# Side-chain changes in a minibinder against a PH domain

The target was a PH domain-containing protein from Euteleostomi, possibly represented by just one domain.

Target sequence: MCLVIHVSCLPLIQGHKRKNWKVRLFVLRSEPGYLHYYDPSKDDISPVGGFSLRSCLVSALDDNGVPSGVKGKVQGNLLKIITQFDTHYYIQAPSRQERMDWIEAIRAQS

Starting binder: PSYRERVEIRKAEVGRMLKDVVRQMDAVAAAGDSAANQRRWRELLEELTRLAREFVLLEDLIAAQ

In silico complex, binder last:
């Protein structure tokens, strides 16, 4: 039975596919470690994607770590996740503390 | 209404609240990049997160049926 470890809505850019920040609902679950993300703008909350946290890398980034050509202002407190399949996710946290909390939670599931 | 029906009714209500908050966030983003708009954006994101946590709990309750 999967346990919900962390839930937040955060702006996301996925690798080279998207150049605009999009707010996603993130649900971090354990056993196994998975990060699911959903589109919160839909009445029935549409699933968008998810990935295993196994062997992932997660790190804090400074503001100039954003991929070239990204539209929209970075509000600080960036983190990056690289999955075991080399997919890159960029996520903004609303505070330094929330970024730390997410990084620690993701690393615990990696 | 039954317990399951009440949970599903609340889930639908929370889902509508999520959509409304997203709409407000879109309006703030379109209004410009002032410090007040940035603060309002963060306030809305915090509210969205609170609602999302309730939504996930309600989904898990339904799945446990």
């Amino acid at each position: 039975m999967c346990l919900v470890i962390h839930v937040s809505c955060l702006p996301l850019i996925q690798g080279h596919k998207r150049k605009n920040w999009k707010v996603r609902l993130f649900v971090l679950r354990s056993e196994p470690g998975y990060l699911h993300y959903y589109d919160p703008s839909k009445d029935d909350i549409s699933p968008v994607g998810g990935f295993s946290l196994r062997s992932c890398l997660v790190s804090a980034l400074d503001d100039n770590g954003v991929p070239s050509g990204v539209k929209g202002k970075v509000q600080g407190n960036l983190l990056k996740i690289i999955t075991q399949f080399d997919t890159h996710y960029y996520i903004q946290a609303p505070s330094r503390q929330e970024r730390m909390d997410w990084i620690e939670a993701i690393r615990a599931q990696s | 209404p039954s317990y399951r029906e009440r949970v599903e009714i609340r889930k639908a209500e929370v889902g509508r609240m999520l959509k409304d908050v997203v709409r407000q966030m879109d309006a703030v983003a379109a209004a410009g990049d002032s410090a007040a708009n940035q603060r309002r954006w963060r306030e809305l994101l915090e509210e969205l997160t609170r609602l999302a946590r309730e939504f996930v709990l309600l989904e898990d309750l339904i799945a446990a049926q």

The 65-residue binder rested mainly on its second helix, which lay across the target's strands from W41 to D60. Along that helix, T49 and R53 hydrogen-bonded to the backbone of target C9 and V7, respectively. The first helix met a loop, where K19 formed a salt bridge with target D43 and V22 touched target P40 and S41.

Each variant was ranked against the incumbent, the best design so far. All structures and outcomes were computed, and none was checked by experiment. Residues belong to the binder unless labelled as the target's.

## 1. W41->F and T49->H

In the second helix, W41 lay against target V23 and Q75, while T49 touched target S8 and bonded to the backbone of target C9. The changes were predicted to diminish binding greatly. No reliable placement emerged, so new contacts could not be assigned. Either the smaller ring at 41 or the bulkier group at 49 could have been responsible.

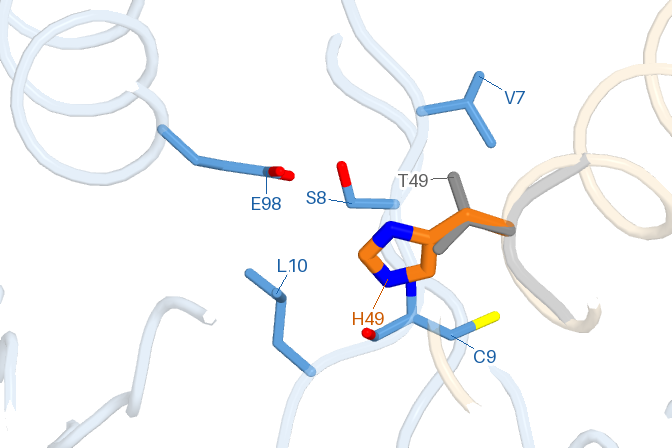
T49->H overlaid on the earlier pose near target S8 and C9, with the old side chain gray, the new one orange and target residues blue. The close-ups each come from a single predicted structure, whose polar contacts are dashed; the text counts only contacts that most of the models share.

## 2. L45->V and V56->E

L45 touched target C9, and V56 sat against target V4, V7 and V27. Predicted affinity decreased sharply, and the binder's position became uncertain. Pressing a charged glutamate against valines would probably be costly, although the pairing did not isolate that effect.

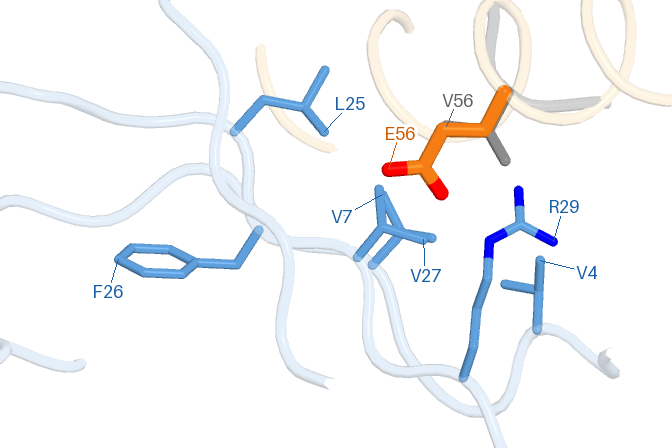
V56->E superimposed on the earlier pose near target V4, V7 and V27.

## 3. L48->G

Midway along the second helix, L48 rested on target C9. Removing its side chain was predicted to boost binding greatly, and this design became the incumbent.

G48 only grazed target C9, but V22 and M25 now reached target V23, and W41 reached target P11, while V56 lost target V4. Glycine usually destabilizes a helix, so the result suggests that leucine had been obstructing a closer fit.

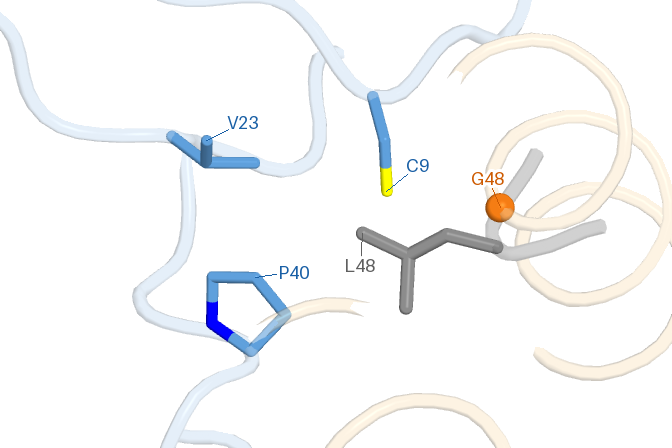
L48->G beside target C9, V23 and P40.

## 4. E46->Y and A52->G

E46 had no consistent partner, while A52 touched target L25 on a strand. The pair was computed to be favorable, and both changes were carried forward.

Y46 lay against target P94 and E98, and G52 skimmed target V7 and L25. L18 gained target I45 and L45 gained target C9 and P11, though V22 lost target V23. The benefit could have come from tyrosine's broad ring, extra room at 52, or both.

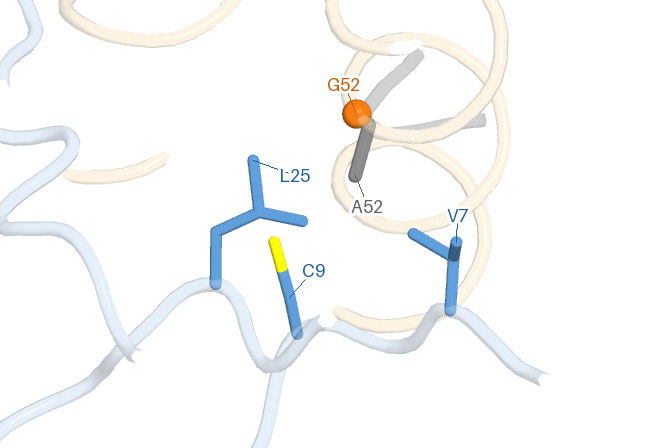
A52->G facing target V7, C9 and L25.

## 5. R42->V and Y46->M

Both R42 and Y46 touched target P94 in a loop, and Y46 also met target E98. Predicted affinity hardly moved, so the incumbent stayed. V42 just brushed target P94, and M46 found no lasting partner. These contacts seemed dispensable, hinting that G52 had mattered in design 4.

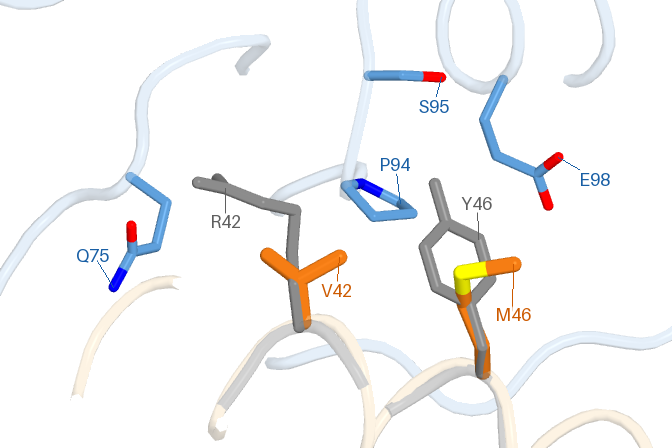
R42->V and Y46->M near target P94 and E98.

## 6. W41->S and D60->W

W41 contacted target P11 and Q75, while at the other end of the interface D60 formed a salt bridge with target R29. The predicted effect was strongly negative. The model gave no dependable arrangement of the complex. Losing a large aromatic surface or a charge pair might each explain this.

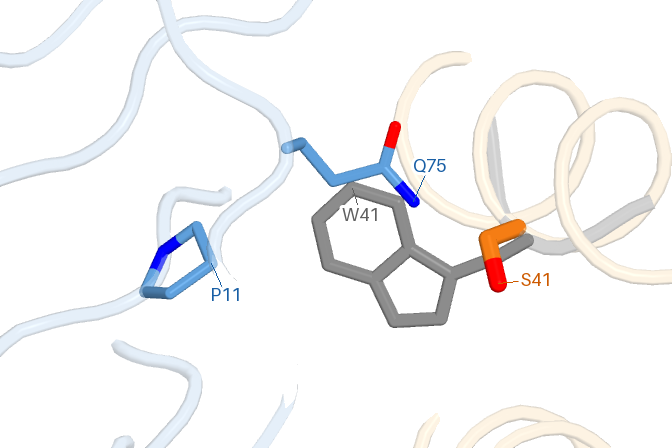
W41->S laid onto the earlier pose beside target P11 and Q75.

## 7. L18->R

In the first helix, L18 leaned on target P40 and I45. The change was computed to be neutral and was not kept. R18 still touched target P40 and hydrogen-bonded to the backbone of target P40 and K42, while E59 lost its bond to target Y38. New hydrogen bonds replace bonds to water, which may be why they brought no net gain.

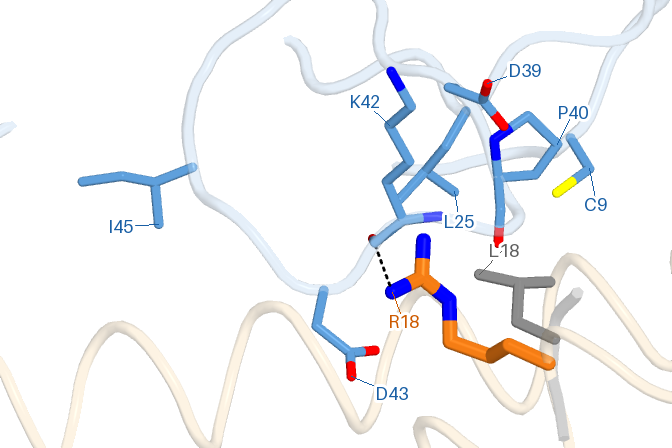
L18->R near target P40, K42 and I45.

## 8. G52->M

G52 made only glancing contact with target V7 and L25. With methionine there, the design was predicted to bind far more weakly.

M52 pressed against target V7, L25 and Y38, but L18 lost target P40, and both K19 and V22 lost target S41. The long side chain probably acted as a wedge, gaining local contacts while shifting the first helix off the target loop.

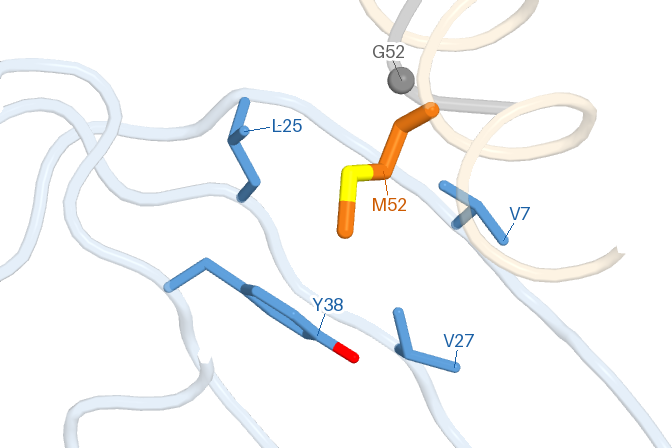
G52->M among target V7, L25, V27 and Y38.

## 9. Q38->S

Early in the second helix, Q38 lightly brushed target K73 and Q75. Predicted binding was essentially unchanged, and the incumbent remained. S38 kept a faint contact with target Q75, suggesting that little depended on side-chain length at this edge.

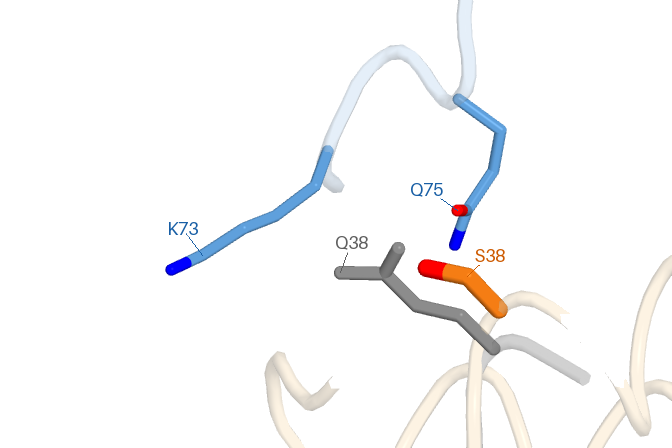
Q38->S beside target K73 and Q75.

## 10. L45->V and F55->M

L45 touched target C9, P11 and P94, while F55 rested on target I45. The predicted effect was negligible, and neither change was adopted.

V45 retained only target P94, and M55 kept target I45. W41 gained target G76 and P94, perhaps offsetting losses at L18, Y46 and E59. Tolerance of V45 here pointed toward E56 as the problem in design 2.

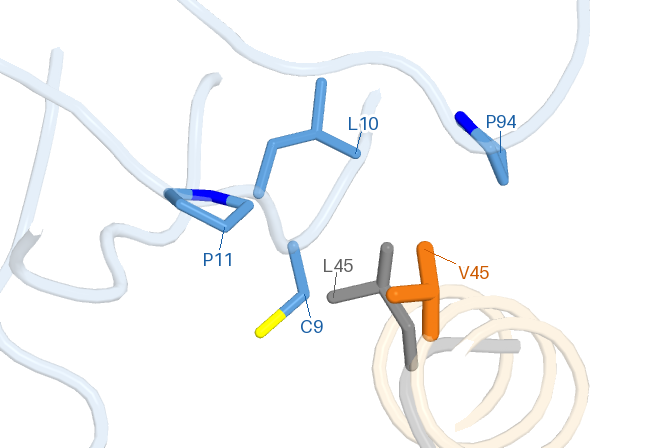
L45->V near target C9, P11 and P94.

## 11. G15->N and V56->I

G15, in the first helix, scarcely reached target I45, while V56 contacted target V27. The design was predicted to bind about as tightly as the incumbent, which stayed.

N15 hydrogen-bonded to the backbone of target K42, D43 and I45, and I56 met target L25, V27 and Y38. Isoleucine plausibly suited this hydrophobic patch, but the added contacts did not explain the flat result.

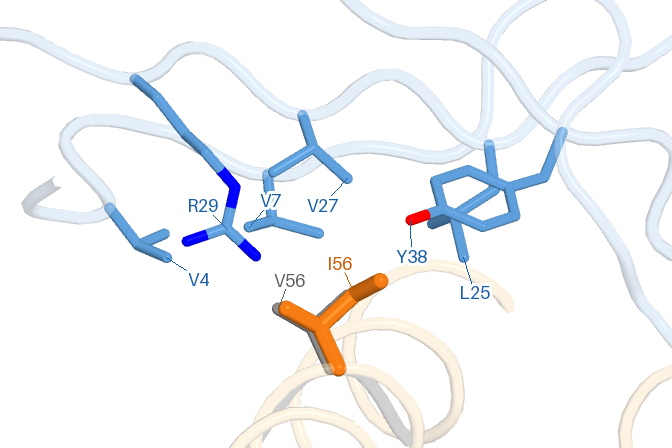
V56->I facing target L25, V27 and Y38.

## 12. L18->M and T49->I

L18 contacted target P40 and I45, while T49 sat against target S8 and bonded to the backbone of target C9. The combination was computed to be highly unfavorable, with no trustworthy binding geometry. Isoleucine is larger than threonine and lacks its hydroxyl, so it may have crowded the target strand, although M18 could not be ruled out.

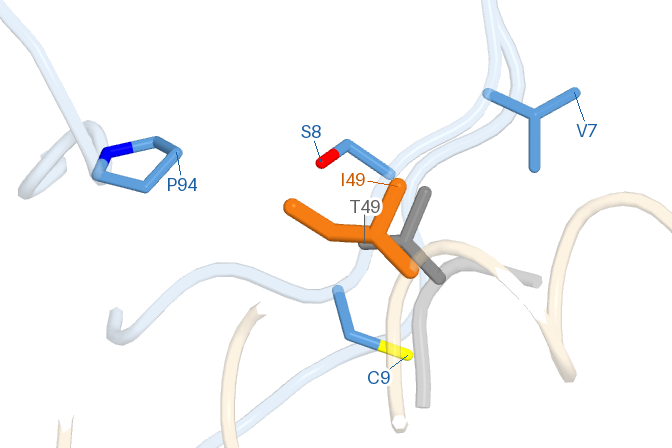
T49->I beside target V7, S8 and C9.

## 13. R42->E

R42 lay against target P94. Reversing its charge left predicted affinity about level, and arginine was retained. E42 had no regular contact with the target. As in design 5, this position appeared to contribute little.

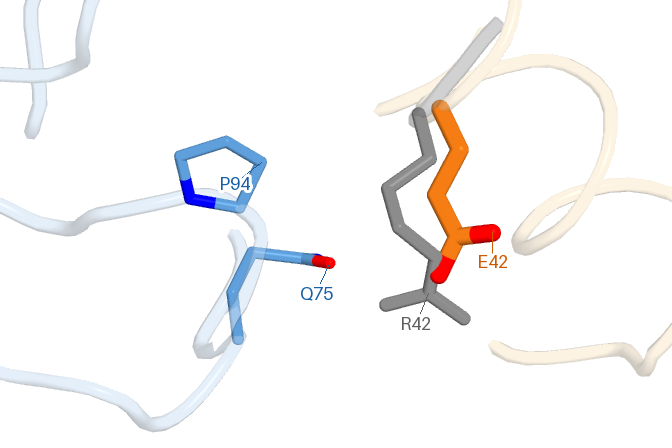
R42->E near target Q75 and P94.

## 14. L18->M and L45->V

L18 rested on target P40 and I45, and L45 on target C9, P11 and P94. This design was predicted to bind more tightly and became the incumbent.

M18 touched target L25 and I45, while V45 kept only target P94. K19 gained target K42, V22 target V23, and W41 target G76, although some interactions disappeared, including R53's bond to the backbone of target V7. Flexible methionine and shorter valine may together have let the helices settle differently. Neither was tested alone, but M18's presence here made I49 the likelier problem in design 12.

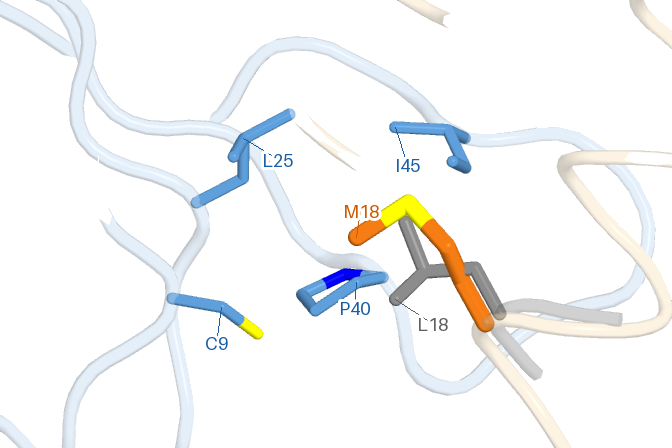
L18->M among target L25, P40 and I45.

## 15. G52->W and D60->N

G52 skimmed target V7 and L25, and D60 paired with target R29. Predicted affinity decreased steeply, and the binder could not be placed with confidence. Tryptophan probably overfilled the space, as methionine seemed to in design 8, though removing the charge at 60 may also have contributed.

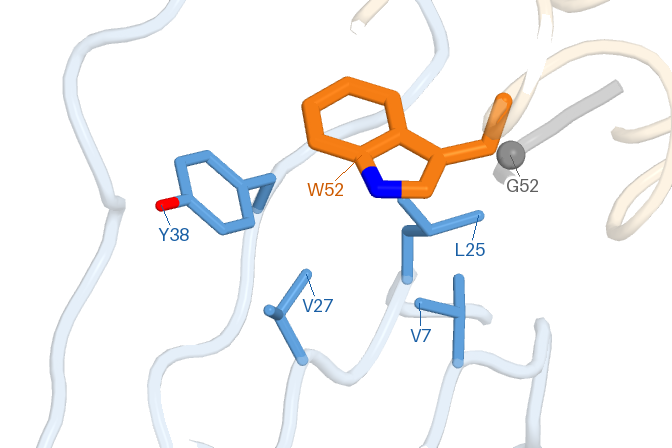
G52->W facing target V7, L25, V27 and Y38.

## 16. T49->A

T49 still touched target S8 and hydrogen-bonded to the backbone of target C9. The computed effect was neutral, so threonine stayed. A49 kept the contact with target S8 but lost the hydrogen bond. That bond thus appeared optional, making bulk the more plausible objection to histidine and isoleucine here.

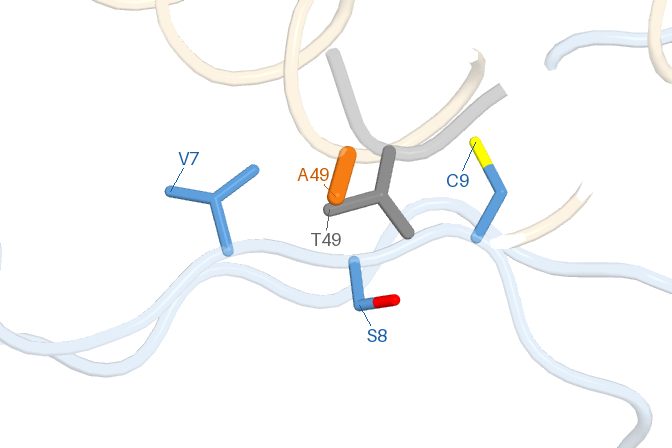
T49->A alongside target V7, S8 and C9.

## 17. F55->W

F55 lay against target I45. Enlarging the ring made no appreciable difference to predicted binding, and the incumbent held. W55 reached target L25 and Y38 as well as target I45. Together with M55 in design 10, this suggested a position that accepts varied hydrophobic side chains without rewarding extra size.

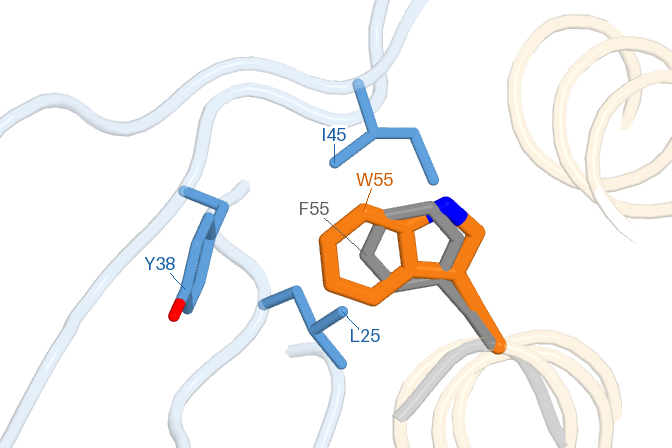
F55->W near target L25, Y38 and I45.

## The overall best design and the target's preferences

Design 14 ranked highest and was predicted to bind far more tightly than the start. It carried L18->M, L45->V, E46->Y, L48->G and A52->G.

Final binder: PSYRERVEIRKAEVGRMMKDVVRQMDAVAAAGDSAANQRRWRELVYEGTRLGREFVLLEDLIAAQ

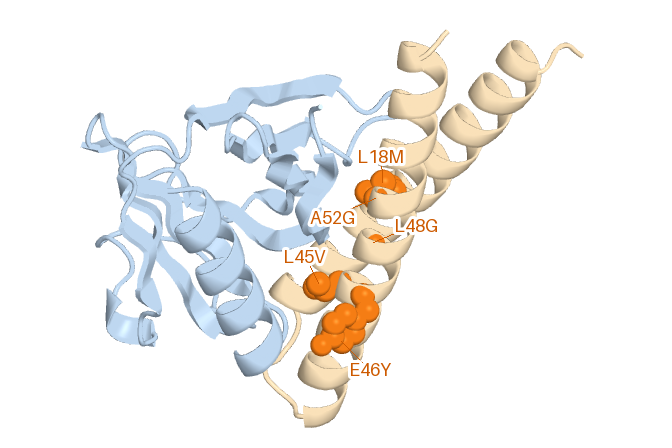
The whole final complex, with the target pale blue, the binder pale orange and side chains that differ from the start as orange spheres.

Above all, the predictions favored a low profile where the second helix crossed the target's strands: glycine at 48 and 52, and threonine or alanine at 49. Around that center they favored hydrophobic contact, with W41 against target P11 and nearby loops, valine or isoleucine at 56 against target V27, and a sizeable nonpolar residue at 55 against target I45. M18 and V45 were favored as a pair, with V22 and M25 covering target V23.

The best design also kept the salt bridges from K19 to target D43 and from D60 to target R29, although neither was tested alone. Positions 38, 42 and 46 appeared permissive.

The predictions argued most directly against bulk at 52. On the weaker evidence of paired changes, they also favored avoiding larger residues at 49, a negative charge at 56, and replacement of W41 or D60.